# Reading the interface of a CcmA minibinder

The target is cell shape determination protein CcmA, from Elusimicrobiota.

Target sequence: MGFLKKDSDFSSGEHFSVVSAECYFQGTLSVQGSLRVDGTLEGSVDNARHVIVGTDGKIVGDVTAQIVVCGGVIEGNVCADMLEVLAAASIKGDIRAKKMIVEEGGRIDGQCSIGGGEESAASEKEDKTEKDN

Starting binder sequence: SGIVYVIEAEKLNDDEWRLNVKVRYGDAEPLARTIVFRKSDGVIREELKNDDMTVDITLTPKGGIFLLDIEITAKDGHELRLPDNIDQ

All structures here are computed, and each effect comes from comparing predicted interfaces, not from measurement.

## The binder's N-terminal segment and strand 6

Q: Binder Val6, in strand 1, rests against target Lys99 and Ile101. Rank V6W against the starting design: which is predicted to bind more strongly?

A: The starting design, which remains the current lead until a variant beats it. The variant cannot be placed reliably on the target; tryptophan may be too bulky to lie between these side chains.

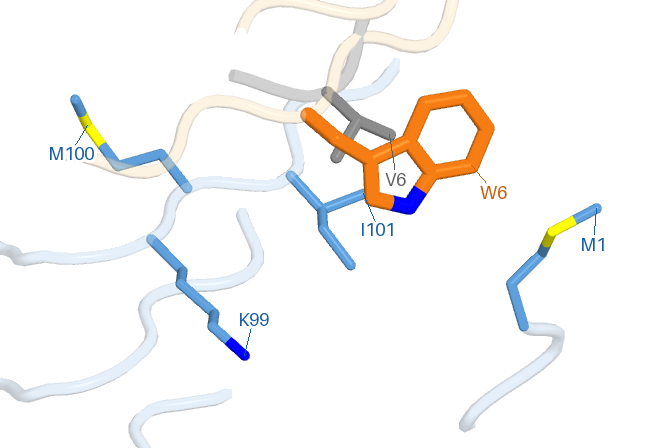
V6W near target Lys99 and Ile101, with the old side chain gray, the new one orange and target residues blue. The close-ups each come from a single predicted structure, whose polar contacts are dashed; a bond that most other predictions lack is treated as absent in the text.

Q: Binder Leu68, in strand 6, touches target Cys112 and hydrogen-bonds with it backbone to backbone. What affinity change is expected for L68V?

A: A decrease, with no dependable binding position. Valine is shorter and branches nearer the backbone, so it probably fills this space less well.

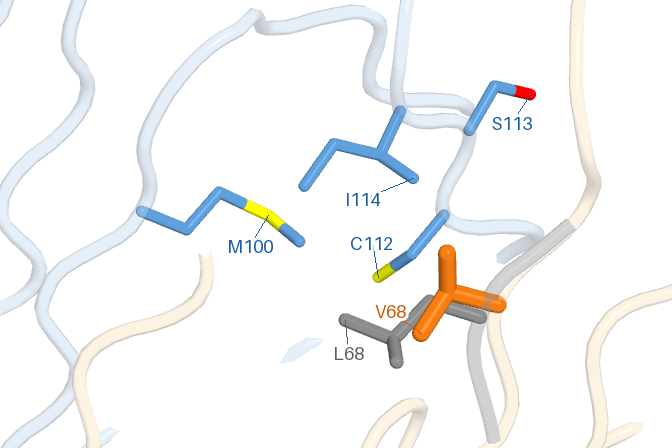
L68V beside target Met100, Cys112 and Ile114.

Q: Binder Ile3, in a loop, hydrogen-bonds to target Glu104 through its backbone. Identify the impact of I3F on predicted binding strength.

A: Predicted strength falls sharply, and the placement becomes uncertain. Backbone bonds alone do not explain this side-chain preference.

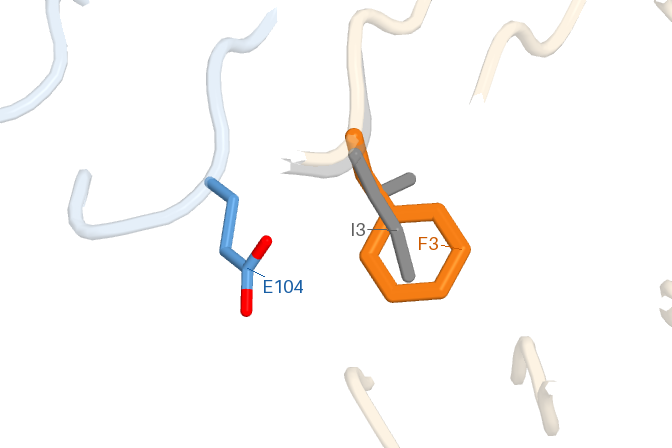
I3F next to target Glu104.

Q: Binder Ala9 pairs with the backbone of target Lys98 and sits against target Ile114. Is A9Y modelled as a stronger binder than the current lead, or a weaker one?

A: A much weaker one, lacking a trustworthy fit. A spot that accommodates a methyl group likely has no room for tyrosine's ring.

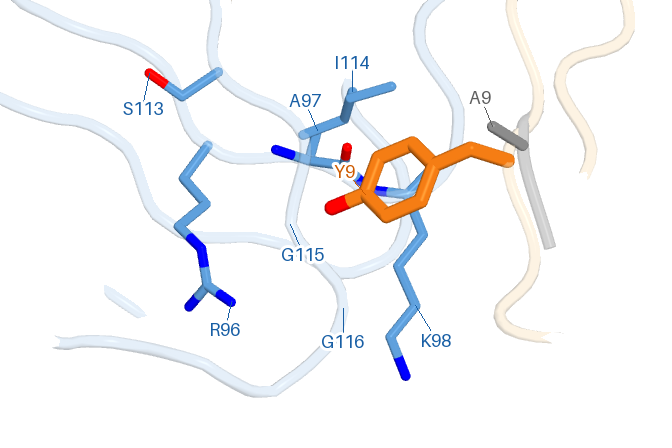
A9Y among target Arg96, Lys98 and Ile114.

Q: Would L68M, replacing the binder leucine that lies against target Cys112, strengthen the predicted grip?

A: No, the predicted grip weakens greatly and no clear arrangement emerges. Methionine and valine are both nonpolar, so leucine's particular shape appears to matter.

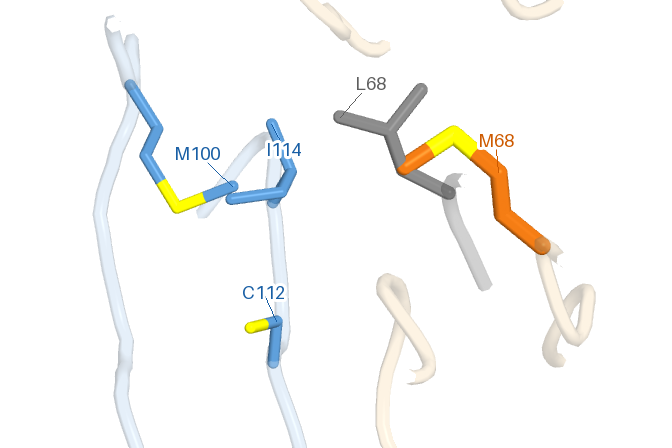
L68M facing target Met100, Cys112 and Ile114.

Q: V6G removes the binder side chain touching target Lys99 and Ile101. Which should bind more strongly, this variant or the current lead?

A: The current lead, by a wide predicted margin. The variant's contacts are uncertain, but glycine presumably gives up nonpolar contact and loosens the strand. With tryptophan also disfavored, a medium size seems best.

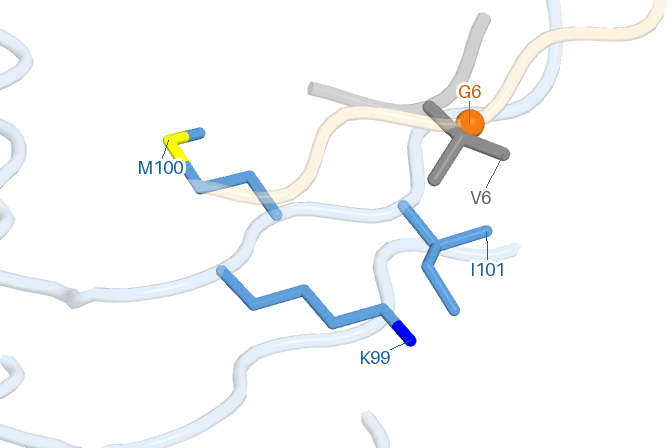
V6G alongside target Lys99, Met100 and Ile101.

Q: Binder Gly2, in a loop, only grazes target Glu104. What is the expected affinity change for G2Y?

A: A large decrease, with no reliable placement. So faint a contact does not explain it, though the loop may need glycine's flexibility.

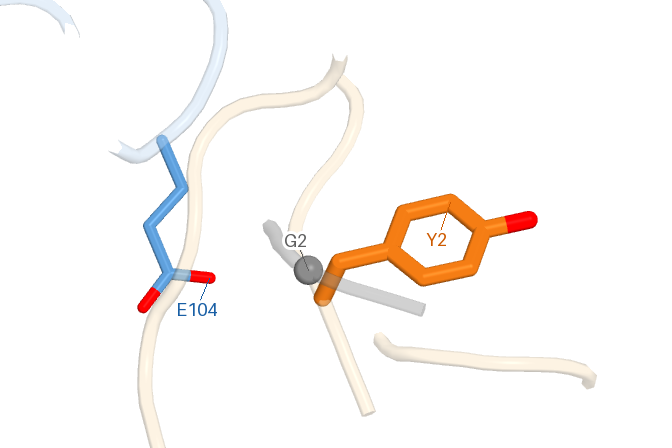
G2Y near target Glu104.

## Along target Arg107 to Gly116

Q: Binder Asp84, in strand 7, forms a salt bridge with target Arg107 and hydrogen-bonds to the backbone of target Ile108. How does D84P affect computed binding strength?

A: Computed strength drops steeply, leaving the complex ill defined. Proline lacks an amide hydrogen and restricts the backbone, so it plausibly disrupts strand pairing.

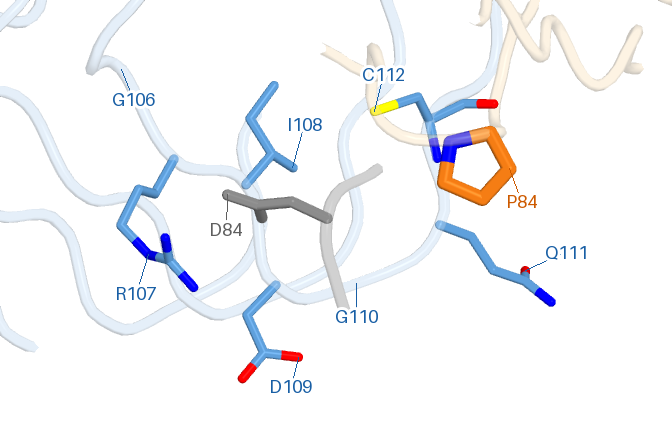
D84P beside the target stretch from Gly106 to Cys112.

Q: Binder Ile65, in strand 6, contacts target Arg96, Ser113 and Gly116. Which better describes I65V in the predictions: a stronger binder or a weaker one?

A: A far stronger predicted binder, which becomes the current lead. Val65 touches target Ser113 and Gly115, while binder Leu68 gains contact with target Ile114. Trimming one carbon may let the strand settle more snugly.

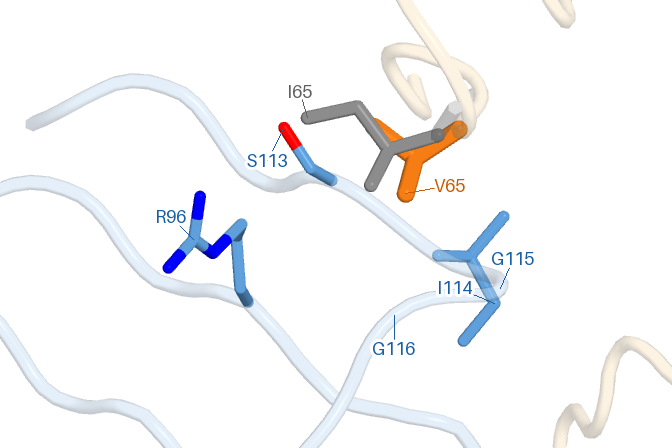
I65V with target Arg96, Ser113, Gly115 and Gly116.

Q: Binder Leu68 now touches both Cys112 and Ile114 of the target. Would L68A tighten the modelled hold?

A: No, the modelled hold is much weaker and its geometry doubtful. Alanine probably leaves a gap, and like valine and methionine it fails to reproduce leucine's fit.

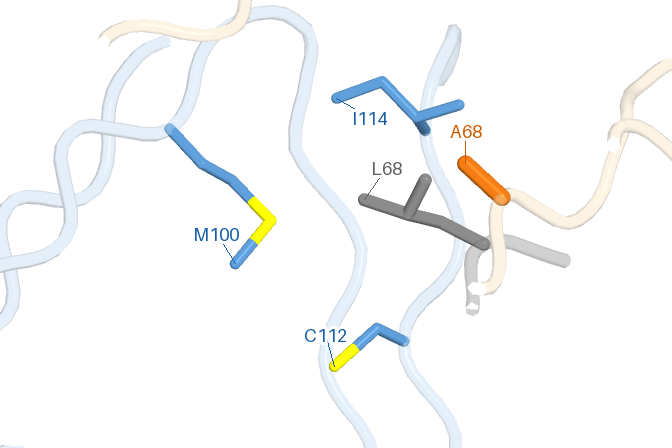
L68A opposite target Met100, Cys112 and Ile114.

## Strands 1 and 6 and their backbone partners

Q: Binder Glu8 lies against target Lys99. Rank E8F against the current lead for predicted binding.

A: The current lead is predicted to bind far more strongly, and the variant finds no convincing position. An acidic side chain likely suits the positively charged lysine better than an aromatic ring does.

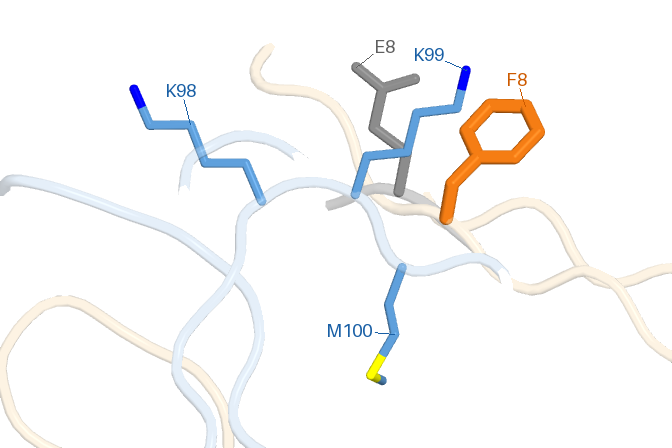
E8F beside target Lys98, Lys99 and Met100.

Q: Binder Phe66 shares a backbone hydrogen bond with target Ile114. What affinity change is expected from F66Y?

A: A large decrease. Tyr66 keeps that bond, so the contacts offer no explanation; perhaps the added hydroxyl is poorly accommodated.

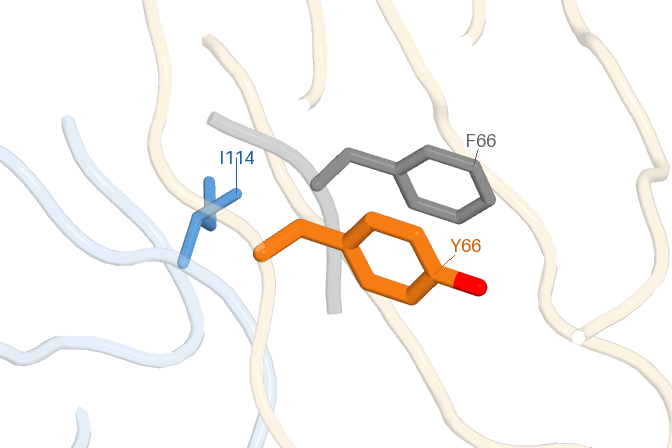
F66Y next to target Ile114.

Q: Binder Tyr5 leans on target Val102 and pairs with its backbone. Identify the impact of Y5L on predicted binding strength.

A: Predicted strength rises greatly, and the mutation joins I65V in the current lead. Leu5 retains only the backbone bond, but binder Ile3, Ile7 and Leu80 gain packing against target Glu104, Met100 and Glu103, respectively. Binder Val4, Val65 and Leu68 lose theirs against target Glu103, Gly115 and Cys112. The smaller side chain may help by letting the surrounding interface reseat.

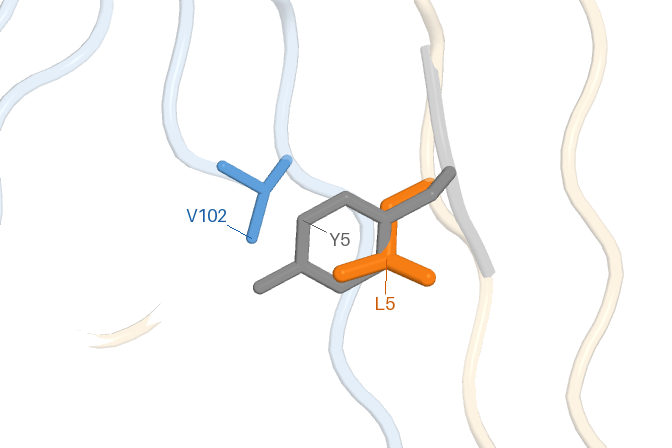
Y5L beside target Val102.

Q: Binder Lys11 just brushes target Glu118 and Glu119. Is K11D expected to be a stronger binder or a weaker one?

A: Neither; predicted binding is about equal, and the mutation is not kept. Asp11 makes no lasting target contact, suggesting that this position is too peripheral for its charge to matter.

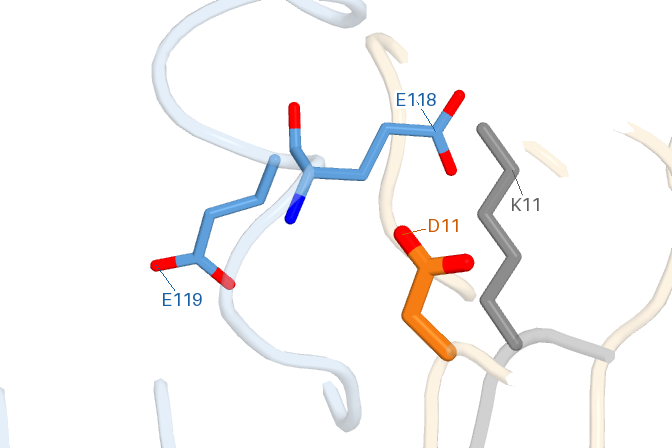
K11D near target Glu118 and Glu119.

## Strand 7 and the binder's tail

Q: In the current lead, binder Asp84 touches target Arg107, now without a salt bridge, and pairs with the backbone of target Ile108. Would D84A strengthen the predicted grip?

A: Yes, predicted binding improves, and this step is carried forward. The binder shifts: Ala84 meets target Cys112, binder Asn85 hydrogen-bonds to target Gln111 and Cys112, and binder Ile7 trades its packing against target Met100 for Ile114. Binder Ile3 and Trp17 lose packing against target Glu104 and Gly115. Unlike proline, alanine preserves an ordinary backbone, which may allow the strand to pair in a new position.

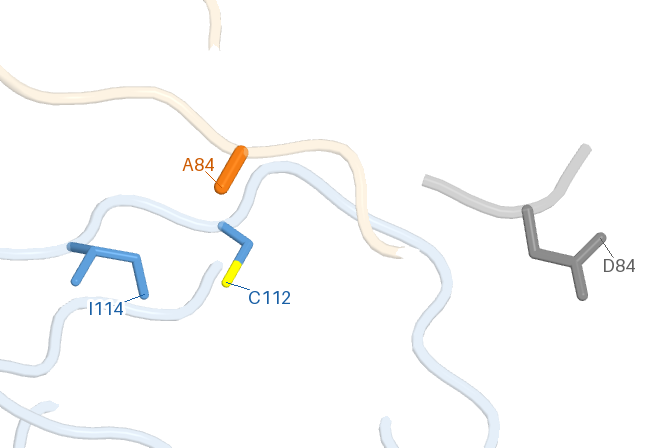
D84A with target Cys112 and Ile114.

Q: Binder Gln88, at the chain's tip, scarcely reaches target Asp132. Which is predicted to bind more strongly, Q88I or the current lead?

A: Neither; they look equivalent, so the current lead stands. Ile88 has no consistent target partner, and its nonpolar surface probably goes unused.

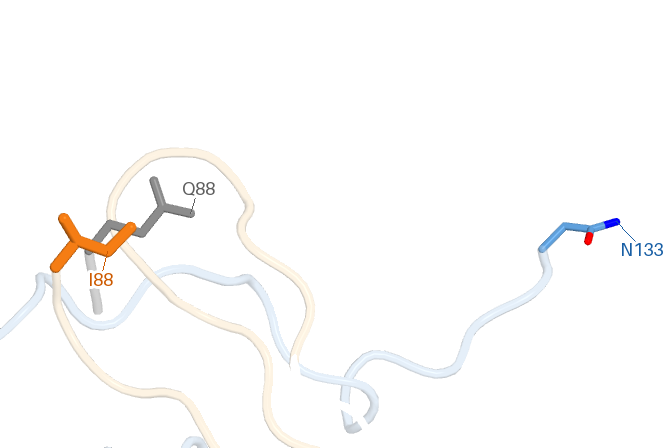
Q88I near target Asn133.

## What CcmA wants from a binder

The best design carries Y5L, I65V and D84A, and is predicted to bind far more strongly than the start, with a confidently modelled interface.

Its sequence: SGIVLVIEAEKLNDDEWRLNVKVRYGDAEPLARTIVFRKSDGVIREELKNDDMTVDITLTPKGGVFLLDIEITAKDGHELRLPANIDQ

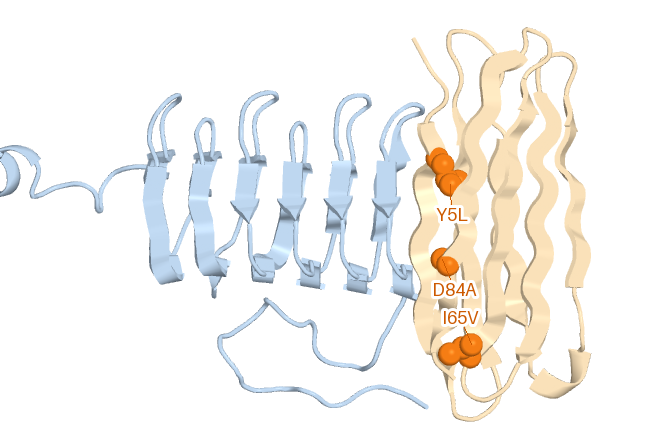
The whole complex, with the target pale blue, the binder pale orange and the side chains of binder Leu5, Val65 and Ala84 as orange spheres.

The predictions favor a binder that pairs backbone to backbone with the target's strands. Binder Ile3, Leu5, Ile7 and Ala9 run along target Glu104, Val102, Met100 and Lys98, while binder Asn85 pairs with target Cys112 and Ile114.

Modest nonpolar side chains support this pairing: binder Val6 meets target Ile101, binder Ile7 and Ala9 meet target Ile114, and binder Leu80 and Ala84 meet target Val102 and Cys112. Among polar residues, binder Glu8, His78 and Asp87 engage target Lys99, Glu104 and Arg96, respectively.

The predictions also favor leucine over tyrosine at binder position 5, valine at 65, phenylalanine at 66 and leucine at 68, although the last three were compared before the binder shifted and are not among its main final contacts. They disfavor aromatic rings at binder positions 2, 3, 6, 8 and 9, glycine at 6 and proline at 84.